# Nanobody variants against a Clan AA aspartic protease

The target is a Clan AA aspartic protease from the TACK group.

Target sequence: MGHVEVEVGVGDLEGGKIMRTKALVDTGATLTIIPEDLANKLGLKRVGEKVKVVTASGFEELELSHALIEIGSKRRITPVLISNKIDRVIIGVVTLEAMQLRVNPVTEKLEEFTALFY

Starting nanobody, numbered sequentially rather than by an antibody scheme: EVQLVESGGGVVQPGGSLRLSCAASGFKLRDYNMSWVRQAPGKGPEWVSWIVRRGGSTFYADSVKGRFTISRDNSKNTLYLQMNSLRPEDTALYYCARDDHLDLDDLRKYSSQGTLVTVSS

The two are predicted to dock like this:
């Protein structure tokens, strides 16, 4: 589950500074989670709202923000949560789906998918 | 007293490699987020790489991703920047800094003096 890694770019909403890192993909996480130190470094605006989430450590209330996320050639502004209990970016399902990406369960790598509307 | 002293700069041919070191005293590197920053002559400072305190997560500017590697040896209280596949545009004064801020101008207050890296064609 926590063994899928992907190179990502993370930036503020203006996209002026993109910081690239290896992120952990966690399909059990709904929203992408940003380490607090990274959120501060990027100057991400906290919305003033906290979201109750289930984490590996139990229930937590995490601050909500938005960030630019880049994977490969795809860039999206997605909601993110800020945590002081992680030191890596954790990519959640909302971000993956916004980019039309999924984890291939056999290869354990990200792949594109095409939605069919029939 | 808080000090950062860098070393390892010099002249290298395009495609070459250098390893910069930044020895810290007066504080433990593991307790602070750290950056390498460079400044080419006549230009403003450019952030190069960042490493998160306590953990090992590393971050890079697009211009150096895949070529440069930041690392930290807590036992020697020393920060490193491995620079591979160097290009003439990497020519700059390189310095390390404690970095919890976006404002590059403020980083000089908590930084080393700098070491010159020259990549000559």
């Amino acid at each position: 589950m926590g063994h899928v890694e992907v190179e990502v770019g993370v930036g503020d909403l203006e996209g002026g500074k993109i910081m690239r890192t290896k992120a952990l993909v966690d399909t059990g996480a709904t929203l992408t989670i940003i380490p607090e130190d990274l959120a501060n470094k990027l100057g991400l605006k906290r919305v003033g709202e906290k979201v109750k989430v289930v984490t590996a450590s139990g229930f937590e209330e995490l601050e909500l923000s938005h960030a630019l996320i880049e994977i490969g050639s795809k860039r999206r502004i997605t909601p993110v949560l800020i945590s002081n209990k992680i030191d890596r970016v954790i990519i959640g399902v909302v971000t993956l789906e916004a980019m039309q990406l999924r984890v291939n369960p056999v290869t354990e790598k990200l792949e594109e998918f095409t939605a069919l509307f029939y | 007293e808080v000090q950062l002293v860098e070393s390892g700069g010099g002249v290298v041919q395009p495609g070459g490699s250098l390893r910069l070191s930044c020895a810290a005293s007066g504080f433990k590197l593991r307790d602070y987020n750290m950056s390498w920053v460079r400044q080419a002559p006549g230009k403003g400072p450019e952030w190069v790489s960042w490493i998160v305190r306590r953990g090992g997560s590393t971050f890079y500017a697009d211009s150096v991703k895949g070529r440069f590697t930041i690392s930290r040896d807590n036992s020697k209280n020393t920060l490193y920047l491995q620079m591979n596949s160097l290009r003439p545009e990497d020519t700059a004064l390189y310095y390390c800094a404690r970095d919890d801020h976006l404002d590059l101008d403020d980083l000089r207050k908590y930084s080393s003096q700098g070491t010159l890296v020259t990549v000559s064609s």

Nothing here is measured: the structures are computer models, and the effects on binding are predicted from them.

## V52L, L102G and D106N

Q: Is this binder improved by V52L, L102G and D106N?

A: It appears so, with a large predicted gain. In the binder's CDR2, V52 only grazes target D37, whereas the longer L52 rests against target P35, D37 and D87. Binder S57 also gains contact with target R88. In CDR3, G102 gives up a faint contact with target K17, and position 106 has no stable partner either way. Better filling at 52 is a plausible cause, though no substitution is tested alone. This variant becomes the parent, the design that later substitutions build on.

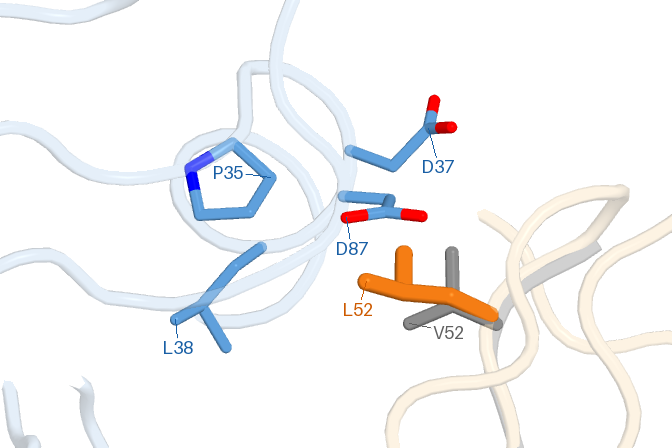
V52L beside target P35, D37, L38 and D87, with the old side chain gray, the new one orange and target residues blue. The close-ups each come from a single predicted structure, whose polar contacts are dashed; the text follows the consensus of the predictions, so the two can differ.

## S57G and D100L

Q: Should I expect S57G and D100L to leave binding intact, or change it?

A: Expect a change, much for the worse. S57 hydrogen-bonds to the backbone of target D87 and leans on target R88. Glycine only skims that loop, although the backbone of binder G56 picks up a bond to target D87. L100 loses the aspartate's light contacts with target D37, N40 and K41, and binder N33 and D99 lose their packing against the same helix. The parent stays.

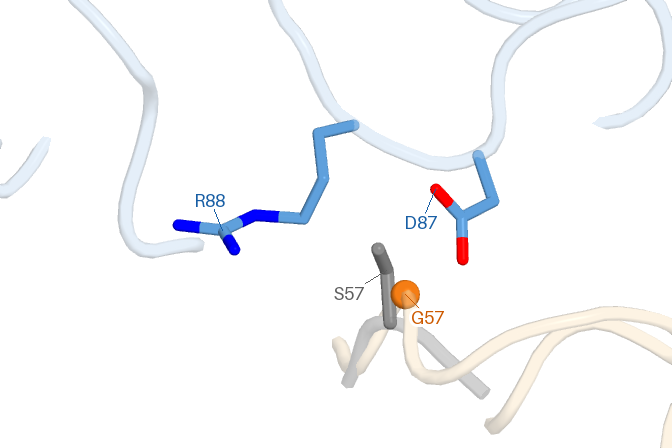
S57G beside target D87 and R88.

## N33H and H101N

Q: Which direction does the predicted affinity move with N33H and H101N?

A: Sharply downward. In the parent, N33 of CDR1 sits against target D37, while H101 brushes target N40 and K41. The variant cannot be placed reliably on the target, so its contacts are unknown. A histidine ring may be too bulky at 33, but either substitution could be responsible, and neither is kept.

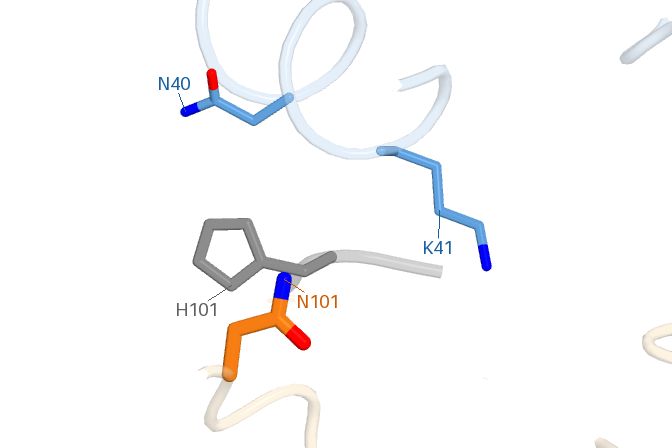
H101N laid onto the parent's pose, near target N40 and K41.

## S57N and F59Q

Q: Can I order S57N with F59Q without worrying about losing binding?

A: No, binding is predicted to drop steeply. The parent's F59 covers target M19 and T21 on a strand and target L38 on the helix. Polar glutamine probably suits this largely nonpolar patch poorly, and asparagine may not reproduce serine's bond to target D87. No dependable complex emerges to confirm either idea, and the parent stands.

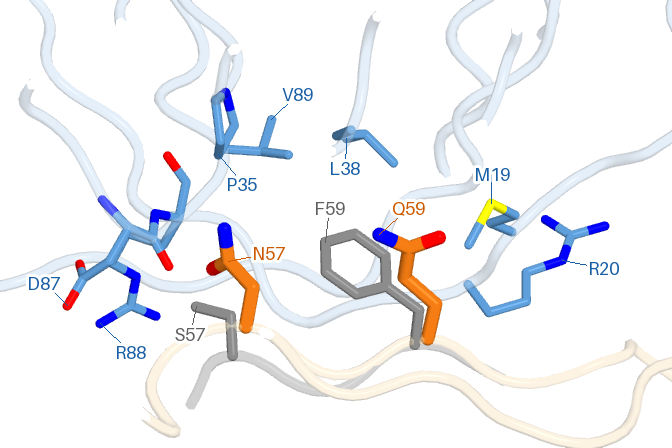
F59Q and S57N overlaid on the parent's pose, with target M19, L38, D87 and R88.

## L52F, S57L and H101Y

Q: Do L52F, S57L and H101Y render the binder less effective?

A: Yes, far less effective in the prediction, with no trustworthy bound arrangement. L52 and S57 both meet target D87 in the parent, so enlarging both may crowd that loop. Leucine also lacks serine's hydrogen-bonding hydroxyl. The part played by H101Y, at the rim of the site, is unclear. All three are dropped.

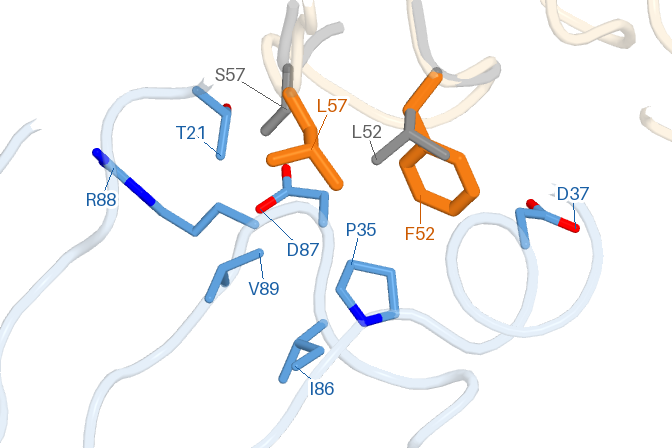
L52F and S57L on the parent's pose, near target P35, D37, D87 and R88.

## F59Y and H101P

Q: Is the parent improved by F59Y and H101P?

A: It appears not; predicted binding worsens greatly. Y59 still lies against target M19, T21 and L38, P101 loses only glancing contacts with target N40 and K41, and binder D62 gains packing against target R20. These contacts do not explain so large a loss. Burying a hydroxyl or constraining CDR3 with proline might be costly. The parent is retained.

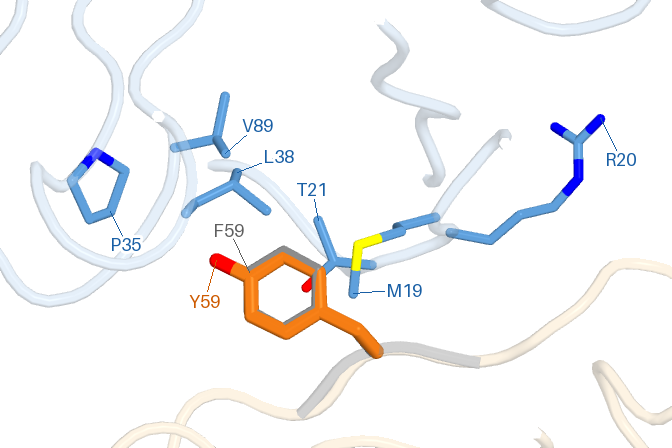
F59Y among target M19, T21, P35, L38 and V89.

## G55P and S57D

Q: Should I expect G55P and S57D to preserve binding, or alter it?

A: Expect it to become much weaker. The parent's G55 and S57 both lie by target D87. Aspartate would bring a negative charge toward that acidic residue, and proline may forbid a CDR2 turn that glycine allows. Both are inferences, since the variant's placement is uncertain. Neither substitution carries forward.

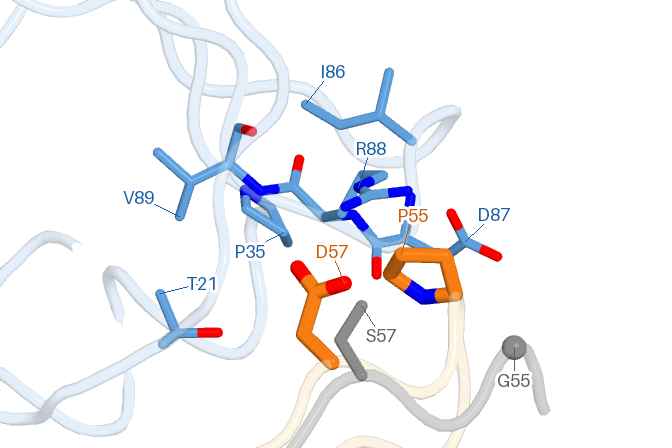
S57D and G55P superimposed on the parent's pose, by target I86, D87, R88 and V89.

## K28T and D100E

Q: Which way does the computed affinity move with K28T and D100E?

A: Upward. Where D100 makes only passing contact with the target helix, E100 forms a backbone-to-backbone hydrogen bond with target K41, and binder W47 now also presses against that lysine. These gains seem to outweigh placing glutamate near the like-charged target D37. Position 28 has no lasting contact before or after, which points toward D100E without proving it. This variant becomes the parent.

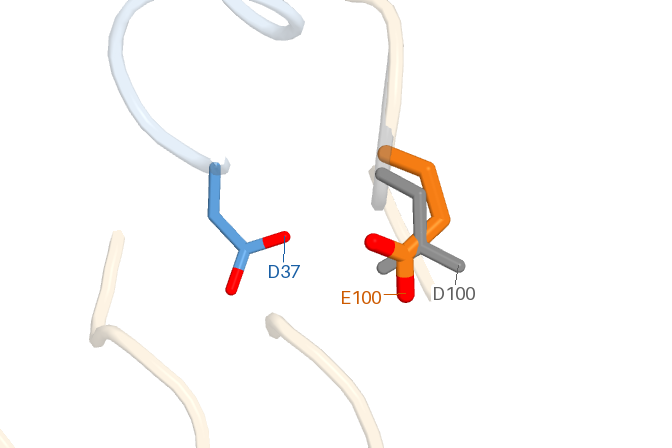
D100E beside target D37.

## S35N, T58I and F59L

Q: Can I order S35N, T58I and F59L without fear of losing binding?

A: No, modelled binding falls a long way, and no clear binding mode remains. In the parent, S35 lightly touches target K41, the T58 backbone bonds to target T21, and F59 spans the patch around target M19. Leucine may cover that patch less fully than a ring does, while isoleucine could disturb the backbone bond only indirectly. The parent is unchanged.

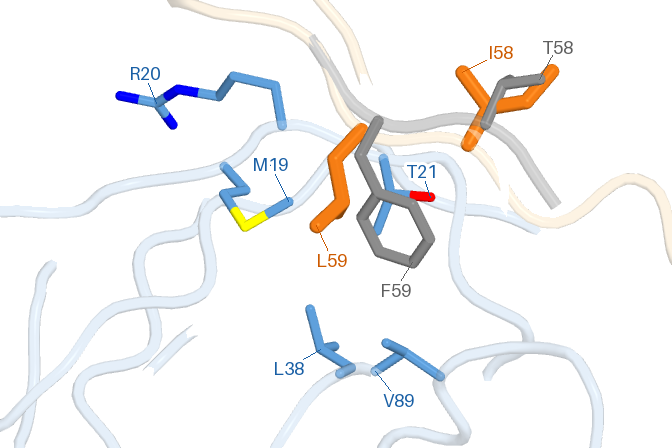
F59L and T58I laid onto the parent's pose, with target M19, R20, T21 and L38.

## F59W, D99E and G102E

Q: Do F59W, D99E and G102E make the binder less effective?

A: Yes, it is predicted to be much less effective. The parent's D99 forms a salt bridge with target K41, with G102 close by. E99 keeps the charge but lengthens the reach, E102 adds charge to an already acidic CDR3, and tryptophan may overfill the space at 59. Without a credible complex these possibilities remain open, and the variant is set aside.

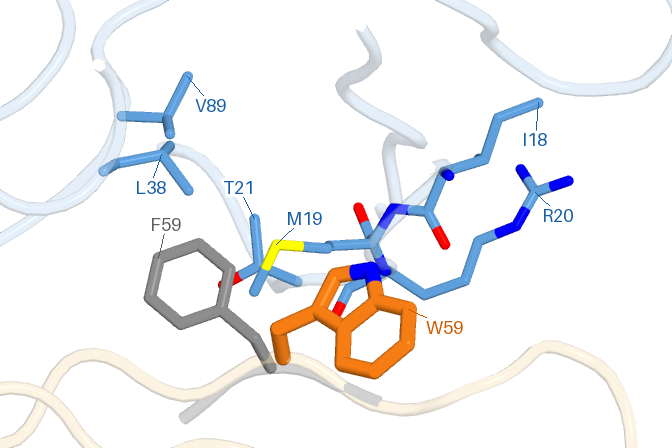
F59W on the parent's pose, near target I18, M19, T21 and L38.

## S57I, F59L and E100D

Q: Is the binder improved by S57I, F59L and E100D?

A: It appears not; computed binding is far worse, and the new contacts cannot be assigned. The variant removes the hydroxyl beside target D87 and the ring over target M19, and shortens the residue whose backbone bonds to target K41. Disturbing loop, strand and helix contacts together probably accounts for the loss. The parent stays.

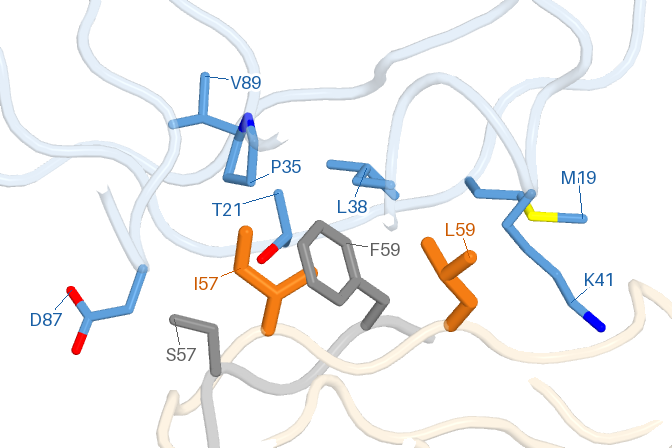
F59L and S57I with target M19, T21, L38 and D87.

## W50E, F59Y and G102S

Q: Should I expect W50E, F59Y and G102S to leave binding intact, or change it?

A: Expect a large change for the worse. The parent's W50 lies centrally, against target M19, D37, L38 and K41. Glutamate would remove that broad aromatic surface and put an acid near target D37. However, the variant has no reliable placement, and F59Y also appears in an earlier poor variant, so W50E cannot take all the blame. Nothing is kept.

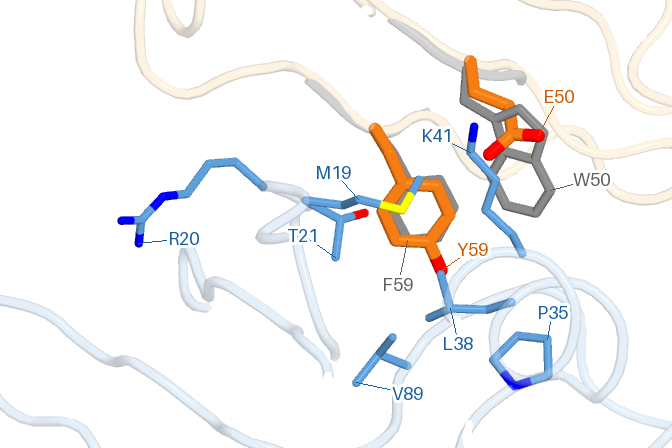
F59Y and W50E overlaid on the parent's pose, with target M19, T21, L38 and K41.

## W50E and L52Y

Q: Which direction does the modelled affinity take with W50E and L52Y?

A: Steeply downward, with no convincing bound structure. The central tryptophan is again lost, and tyrosine may be too large for the space L52 occupies among target P35, D37 and D87. Both W50E variants fare badly, which suggests that the tryptophan matters, though neither isolates it. The parent remains.

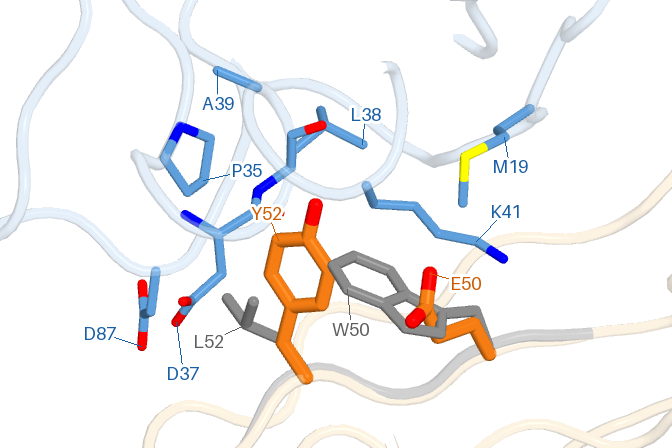
L52Y and W50E on the parent's pose, near target M19, P35, D37 and L38.

## G55D, S57T and E100D

Q: Can I order G55D, S57T and E100D without worrying about binding?

A: No, a large drop is predicted. Threonine keeps the hydroxyl of S57 but adds a branch beside target D87 and R88. D55 may repel target D87, and reverting to D100 may forfeit the backbone bond to target K41. The modelled complex is too uncertain to check these ideas, and the parent is retained.

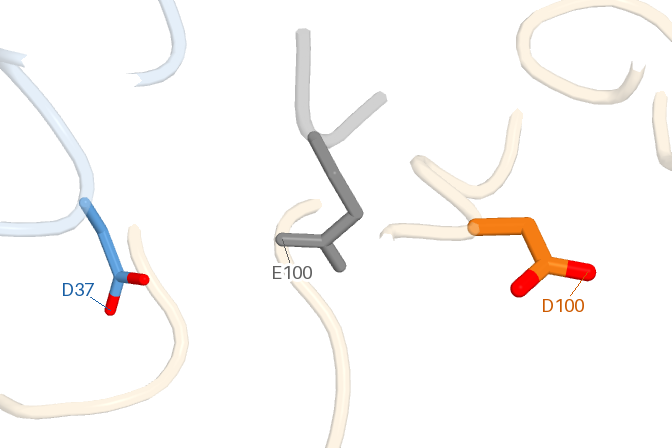
E100D laid onto the parent's pose, beside target D37.

## R53P and G102Y

Q: Do R53P and G102Y render the binder less effective?

A: Yes, by a wide predicted margin. R53 forms a salt bridge with target D37 that proline cannot make, and proline may also distort CDR2. Tyrosine adds a large ring where G102 just reaches target K41. The variant finds no well-defined position on the target and is not carried forward.

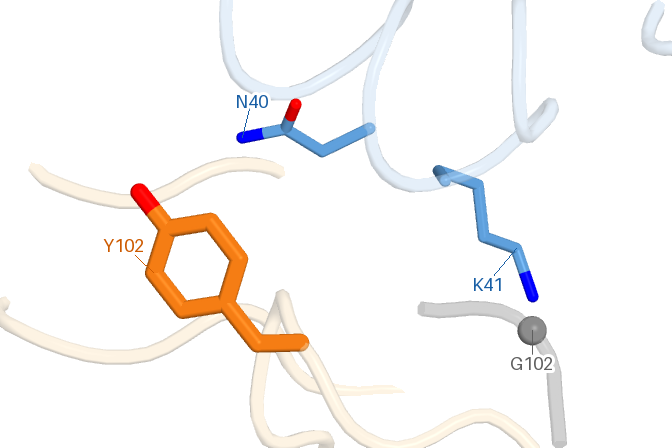
G102Y superimposed on the parent's pose, near target N40 and K41.

## L52N, T58L and D99Y

Q: Is the parent improved by L52N, T58L and D99Y?

A: It appears not; predicted binding weakens greatly, and the bound geometry is unresolved. Asparagine offers less nonpolar surface to target P35 than leucine, and tyrosine cannot replace the salt bridge from D99 to target K41. T58 bonds to target T21 through its backbone, so that substitution is harder to judge. The parent stands.

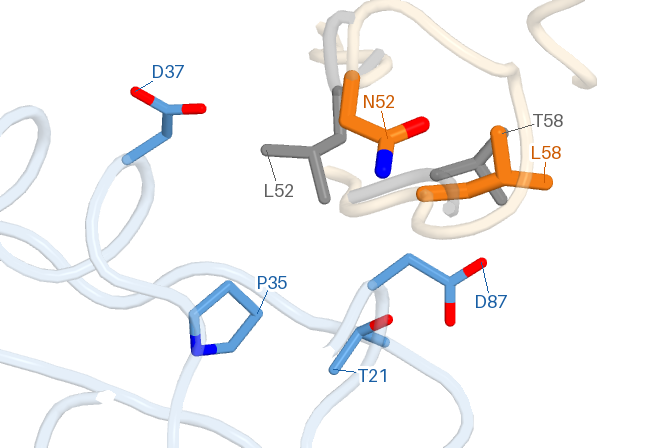
L52N and T58L on the parent's pose, with target T21, P35, D37 and D87.

## L52Y, S57L and H101Y

Q: Should I expect L52Y, S57L and H101Y to leave binding as it is, or change it?

A: Expect a change, strongly for the worse. As with L52F and S57L earlier, larger side chains may crowd the loop at target D87 while losing serine's hydrogen bond. H101 rests against target N40 in this parent, so replacing it could cost something too. The variant's own contacts are uncertain, and it is dropped.

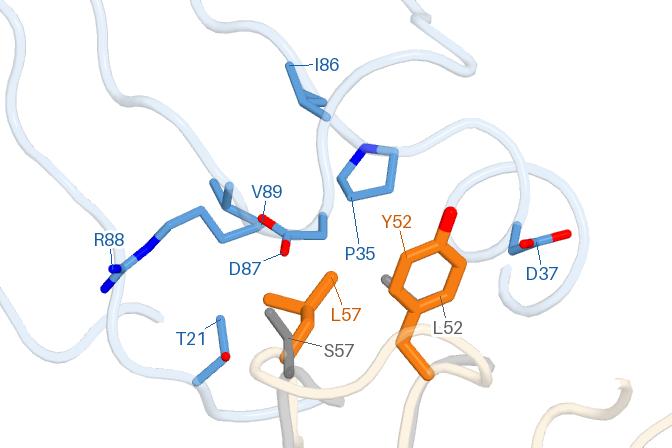
L52Y and S57L overlaid on the parent's pose, near target P35, D37, D87 and R88.

## The design with K28T, V52L, D100E, L102G and D106N

The best design overall carries these five substitutions. It is predicted to bind far better than the start, with a confidently modelled interface.

Final sequence: EVQLVESGGGVVQPGGSLRLSCAASGFTLRDYNMSWVRQAPGKGPEWVSWILRRGGSTFYADSVKGRFTISRDNSKNTLYLQMNSLRPEDTALYYCARDEHGDLDNLRKYSSQGTLVTVSS

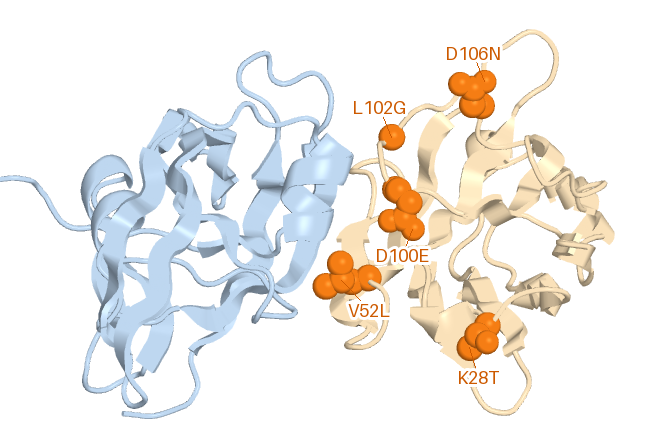
The whole final complex, with the target pale blue, the binder pale orange and side chains that differ from the start as orange spheres.

Every variant combines substitutions, so preferences at single positions are inferences. The predictions favor an aromatic core of binder W47, W50 and F59 over the surface around target M19 and L38. Beside it, they favor a medium-sized nonpolar leucine at 52 against target P35, and a small hydrogen-bonding serine at 57 against the loop at target D87.

Complementary charges surround this core: binder R53 pairs with target D37, binder D62 with target R20, and binder D99 with target K41. The backbones of binder T58 and Y60 bond to the target strand, while that of the favored glutamate at 100 bonds to target K41.

The predictions argue against aromatic or polar replacements for binder L52, any of the tested replacements for S57 or F59, new acids at 50, 55 or 57, prolines in the contacting loops, and removal of the salt bridges.